User: Which surface of the target does this binder cover? The target is a NIPSNAP family protein from Chryseobacterium, and the binder is an 82-residue minibinder.

Target: MYEISKENKQIFLDRFRDHALRIMKKYSFTIVSIWESEFNEKTEFVYLLEWKDENVMKTAWQGFMTDKEWKDIKMQTAKQYGNFVNEIEDRILKLTDFSPEKRLLK

Starting binder: QNLASMSLSGLSKAEMFALMKRIVAEVRRRRRNGESEEDREEIRRLELRGTMIFRRYFALSDNGIGDDAEEMVALLQELLQQ

The predicted pose of the binder on its target:
Amino acid sequence: MYEISKENKQIFLDRFRDHALRIMKKYSFTIVSIWESEFNEKTEFVYLLEWKDENVMKTAWQGFMTDKEWKDIKMQTAKQYGNFVNEIEDRILKLTDFSPEKRLLK
Amino acid sequence: QNLASMSLSGLSKAEMFALMKRIVAEVRRRRRNGESEEDREEIRRLELRGTMIFRRYFALSDNGIGDDAEEMVALLQELLQQ
Repeated sequence: MYEISKENKQIFLDRFRDHALRIMKKYSFTIVSIWESEFNEKTEFVYLLEWKDENVMKTAWQGFMTDKEWKDIKMQTAKQYGNFVNEIEDRILKLTDFSPEKRLLK
Repeated sequence: QNLASMSLSGLSKAEMFALMKRIVAEVRRRRRNGESEEDREEIRRLELRGTMIFRRYFALSDNGIGDDAEEMVALLQELLQQ
């Protein structure tokens, strides 16, 4: 979950749609769903990822965040529009065996 | 709570570095001194926590530029033994 700037919400969403998704795929990200919300005067952006295991996840985040194209895009958008992300929160979730949905990519 | 379960919410850049350095030091200590199941499990939890700090550092808008970013990358590489 990302708390993002209300003023630059659409710029953030456009960057994620046009660049982050493509580059994440390069590092074997599997994105289940992507949501936005307004909660307690905060603009939030939420996505759910699925991982085969913790090692795949650790390697993927290291690769994505150090990807040169992604770093350059973040730098350029920060230079032009300023900061978008005020806070993030993460949770590691364990799928229960009674969940209606099961992992499709195991 | 322990080092692997501390909340990351609201941490500054300096606090994230301090926490990451403590995590790396603790993992290094456990790798030297122990091969118990408890040590392996705690190392796993600390590696996950360090990955979350790394992600948080680079997700916040004004981070990821300059020498500090390279230091955070090096800390994660040591943590994951890469």

Model: It covers a helical face that includes target K58, W61, Q62 and M65, and adjoining strands bearing Y2, E87 and I88. Binder helix 2 supplies most contacts, helped by helix 3 and the loops. All structures and binding outcomes here are computed, not measured.

User: Binder L60, in helix 2, rests against target V85 and E87. In which direction does L60V push binding?

Model: Sharply downward, by prediction. The binder cannot be placed reliably, so its new contacts are unknown. Valine is shorter and branches near the backbone, which may spoil both reach and helix shape.

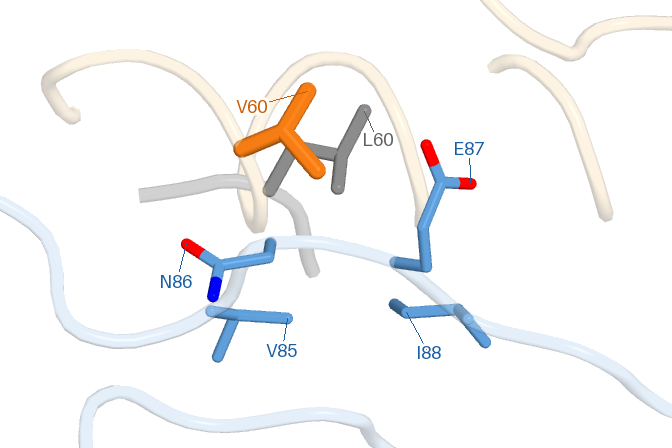
L60V near target V85, N86, E87 and I88, with the old side chain gray, the new one orange and target residues blue. Each close-up shows one of several predicted models, with close polar atoms joined by dashes; the text goes by what most predictions agree on, which may be fewer bonds.

User: Binder L48, also in helix 2, touches target M57 and I92. Would L48F make the binder better?

Model: Probably not; it looks worse. Phenylalanine keeps both partners, and binder S9 gains a hydrogen bond to target E87, but binder R44 and L60 lose packing against E54 and E87, respectively. The larger ring may nudge the helix aside.

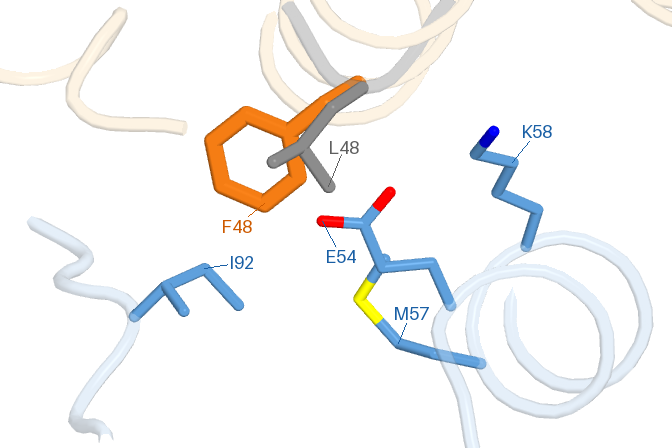
L48F among target E54, M57, K58 and I92.

User: I need a binder at least as good as the baseline, still the starting design. Does L60P, replacing the leucine against target V85 and E87, clear that bar?

Model: No, it is predicted to fall far short, and no dependable bound arrangement emerges. Proline lacks a backbone NH and may distort the end of helix 2, besides giving up leucine's reach.

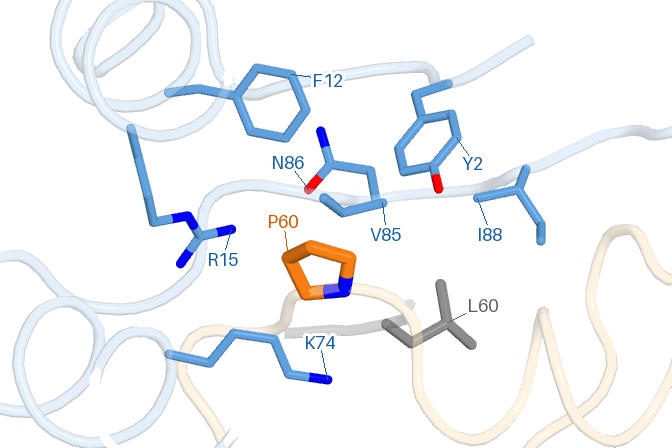
L60P laid onto the earlier design's pose, near target V85, N86 and I88.

User: Binder L76, in helix 3, lies against target Q62. Is complex formation favoured or disfavoured by L76Y?

Model: Favoured, in the predictions, so this design becomes the baseline. Tyrosine still meets Q62, perhaps offering its amide a broader surface. Binder T51 and L60 lose contact with target K58 and E87, respectively, so the contacts alone do not explain the gain.

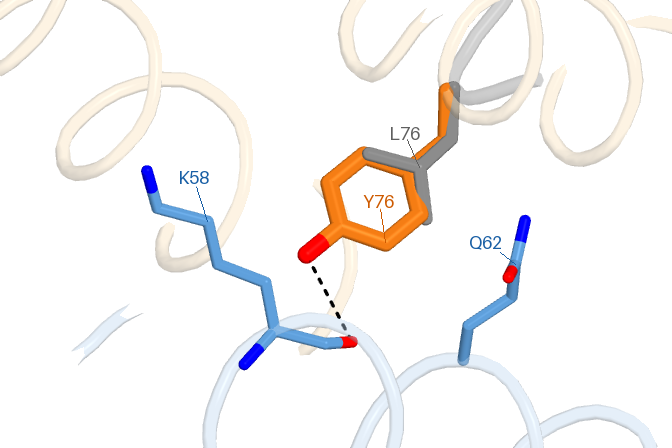
L76Y beside target K58 and Q62.

User: In binder helix 2, R44 forms a salt bridge with target E54, while R56 pairs with E87 and touches I88. Binder loop residue G64 grazes target K71. Which way does R44Y/R56L/G64V move binding?

Model: Predicted binding drops steeply. Y44, L56 and V64 touch target E54, I88 and M75, respectively, but both salt bridges vanish, as does binder G10's backbone hydrogen bond to E87. Lost charge pairing is a plausible cause, though no single mutation can be blamed.

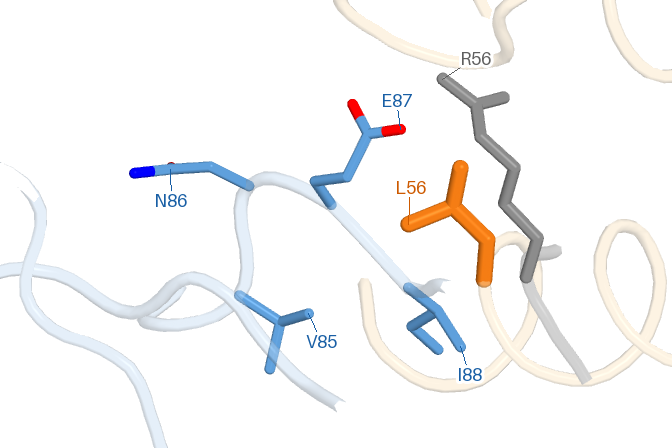
R56L near target V85, N86, E87 and I88.

User: Binder R55, in helix 2, hydrogen-bonds to target Y2 and Y47, lies against W61 and I88, and forms a salt bridge with D90. Would R55Q improve the binder?

Model: Probably not; it looks far worse. Glutamine retains only the W61 contact, apparently leaving the site's polar groups without a partner. Binder G10 and Q82 also lose hydrogen bonds, though R56 gains one to the backbone of target I88.

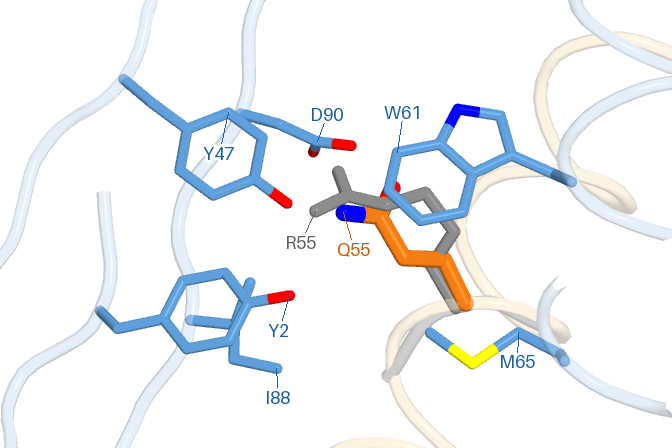
R55Q among target Y2, Y47, W61, I88 and D90.

User: Does R55N, replacing that same arginine, at least match the baseline?

Model: No, it is expected to fall short, though less severely than R55Q. Asparagine likewise touches only target W61. Binder G10 and Q82 keep their hydrogen bonds this time, which may soften the loss.

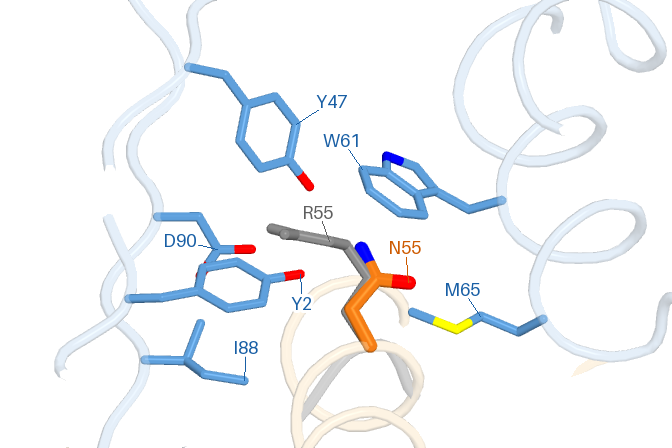
R55N among target Y2, Y47, W61, I88 and D90.

User: In the current baseline, binder L48 leans on target E54. Does L48A favour or disfavour the complex?

Model: It strongly disfavours the modelled complex, leaving the binder's placement uncertain. Alanine probably leaves a gap. Together with L48F, this suggests a site sized for leucine.

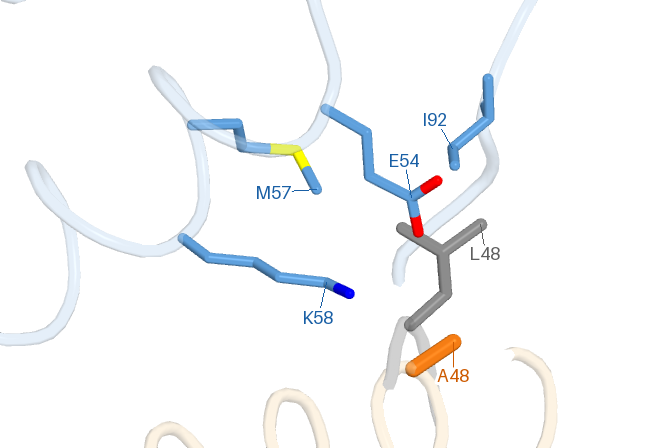
L48A among target E54, M57, K58 and I92.

User: Binder L80, in helix 3, contacts target K58. Where does L80Q take binding?

Model: Downward, as computed. Glutamine keeps that contact and hydrogen-bonds to target Q62, but binder Q82 loses its own bond there, and R44 and S61 lose packing. The new bond may merely replace an old one while sacrificing a nonpolar surface.

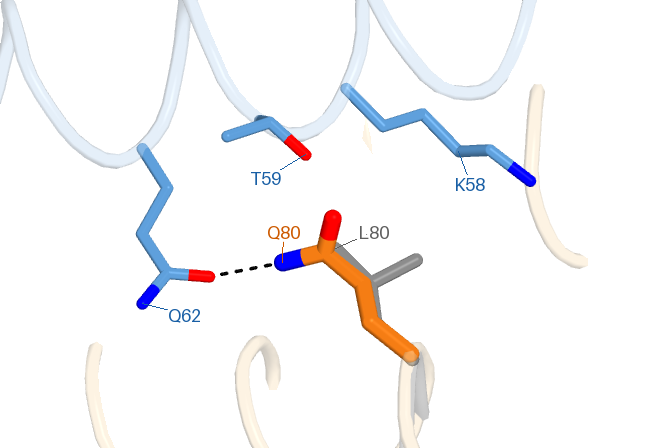
L80Q beside target K58, T59 and Q62.

User: Binder R56 pairs with target E87 and touches I88. Would R56K be an improvement?

Model: Probably not; the prediction is worse. Lysine preserves the salt bridge, but neither it nor binder R55 now packs against I88, and G10's bond to E87 disappears. Positive charge alone seems insufficient.

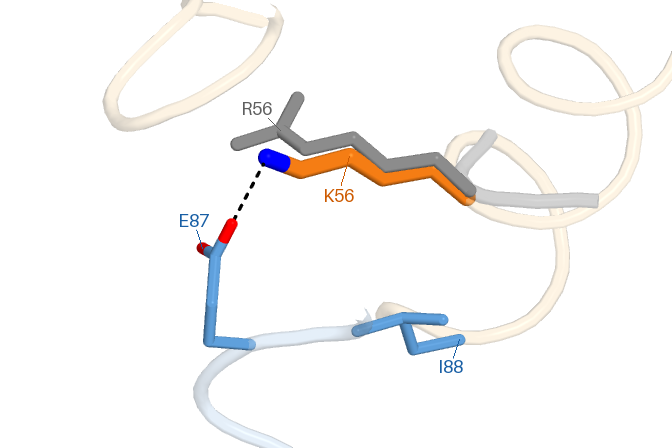
R56K beside target E87 and I88.

User: Does R56H, at that same spot by target E87 and I88, give a design as good as the baseline?

Model: No, it falls short in the predictions. Histidine keeps the I88 contact but loses the salt bridge, and binder G10 again loses its bond. Arginine probably suits this position because it supplies charge and packing together.

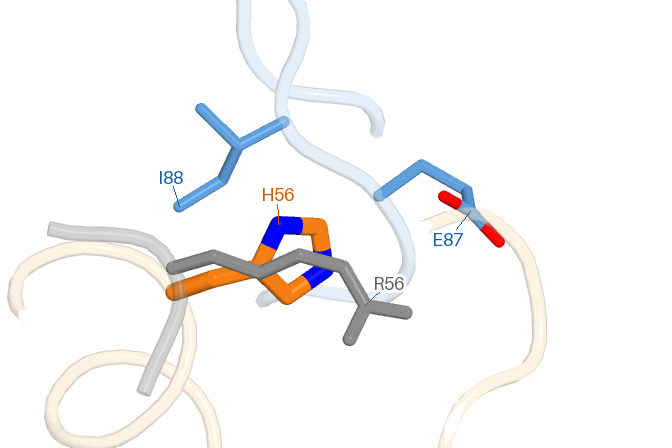
R56H beside target E87 and I88.

User: Q82, at the binder's C-terminus, hydrogen-bonds to target Q62. Is association favoured or disfavoured by Q82Y?

Model: Disfavoured, by prediction. Tyrosine only brushes Q62, and binder R55 and S61 lose packing, although L60 regains contact with target E87. The missing hydrogen bond may account for the decline.

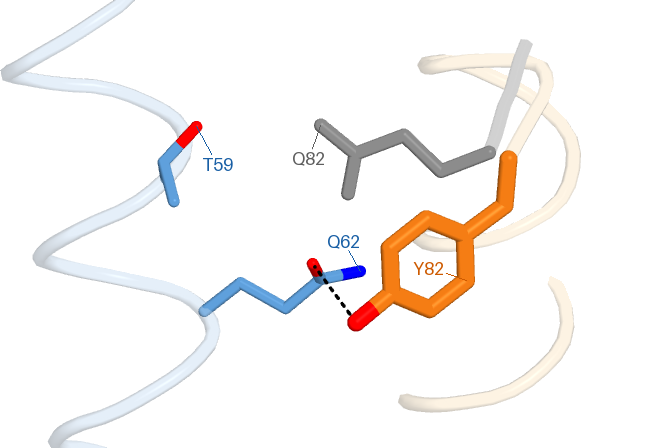
Q82Y near target T59 and Q62.

User: Binder R55 engages target Y2, Y47, W61, I88 and D90. In which direction does R55H push binding?

Model: Upward, as modelled, so R55H joins L76Y in the baseline. Histidine hydrogen-bonds to Y2 and D90 and nestles against Y2, W61 and I88, while binder F54 gains contact with W61. The salt bridge and Y47 bond appear dispensable when a compact ring provides both packing and polar bonds, a combination glutamine and asparagine miss.

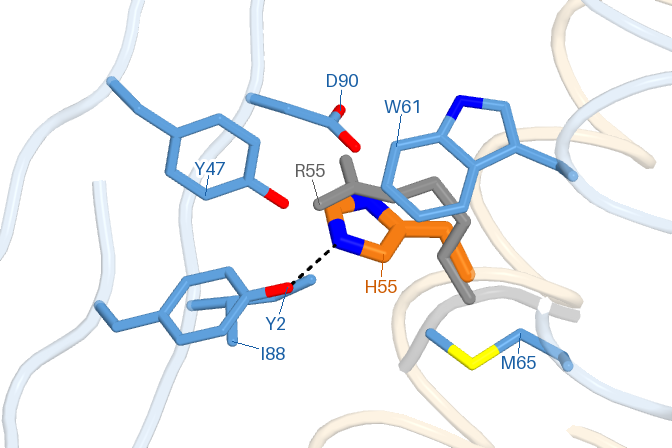
R55H among target Y2, Y47, W61, I88 and D90.

User: In the binder loop, G64 has no steady partner and I65 touches target M75, while Q77 in helix 3 skims target Q62. Would G64P/I65E/Q77R make the binder better?

Model: Probably, yes, and all three mutations enter the baseline. P64 and E65 both lie against target K71 and M75, while R77 hardly reaches Q62. A stiffer, better-packed loop may outweigh placing E65 near the like-charged target D72, but the individual contributions cannot be separated.

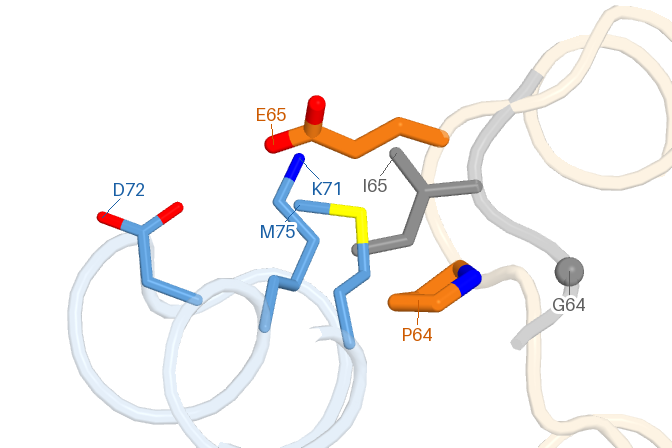
G64P/I65E beside target K71, D72 and M75.

User: Binder L60 now contacts target V85, N86, E87 and I88, with a backbone hydrogen bond to N83. Does L60F meet the standard of this baseline?

Model: No, its predicted binding is weaker. Phenylalanine keeps the packing partners but loses the N83 bond, and binder A59 leaves target I88. New contacts form elsewhere, so the cause is unclear, but leucine seems to fit better than either larger or smaller replacements.

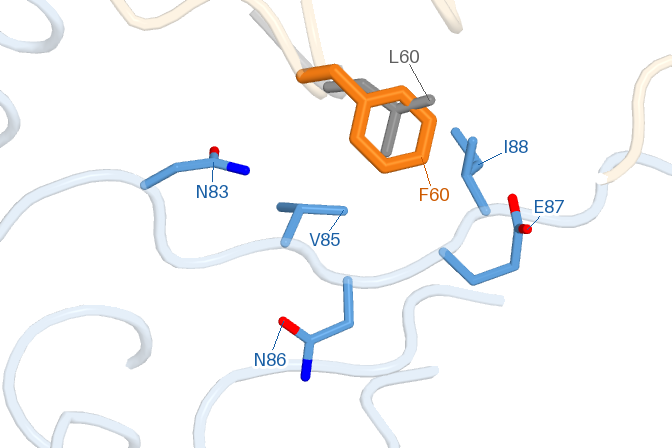
L60F among target N83, V85, N86, E87 and I88.

User: Binder loop residue S9 has only a glancing contact with target E87. Does S9K favour or disfavour complex formation?

Model: Neither; the prediction is about the same, and the baseline stands. Lysine forms a salt bridge with target E89, whose benefit may be offset by shedding water and restraining a flexible side chain.

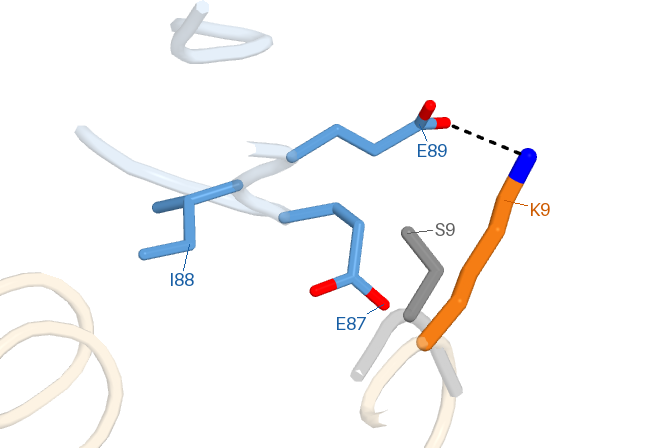
S9K near target E87, I88 and E89.

User: Which design is best overall?

Model: The one carrying R55H/G64P/I65E/L76Y/Q77R, which has a confidently modelled interface and is predicted to bind far better than the start.

Its sequence: QNLASMSLSGLSKAEMFALMKRIVAEVRRRRRNGESEEDREEIRRLELRGTMIFHRYFALSDNPEGDDAEEMVALYRELLQQ

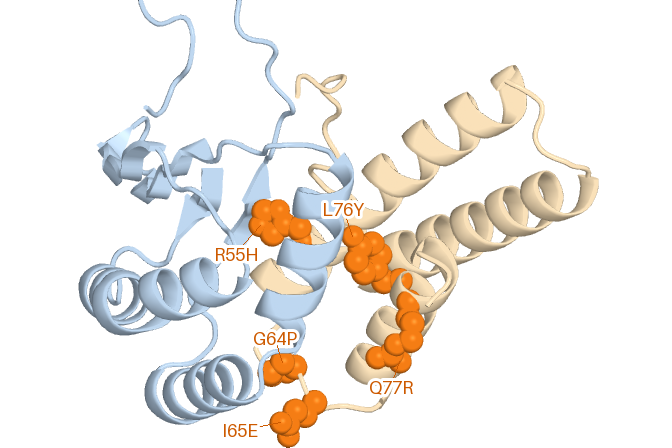
The whole final complex, with the target pale blue, the binder pale orange and side chains that differ from the start as orange spheres.

User: What does this target want from a binder?

Model: The predictions favour a closely fitted helix 2. That means leucine at binder position 48 against target M57 and I92, leucine at 60 along target V85 to I88, and histidine at 55 for ring packing and hydrogen bonds to target Y2 and D90. Arginine at 56 serves both target E87 and I88. Binder R44 and E47 pair with target E54 and K58, and F54 and F58 cover target M65, though none of these is tested alone.

Around that core, they favour binder Y76 and Q82 at target Q62, a nonpolar L80 at target K58, and G64P/I65E/Q77R as a set. They argue against resizing the leucines at 48 and 60, putting proline at 60 or an amide side chain at 55, and keeping only the charge or only the packing at 56. An added hydrogen bond or salt bridge does not by itself improve predicted binding.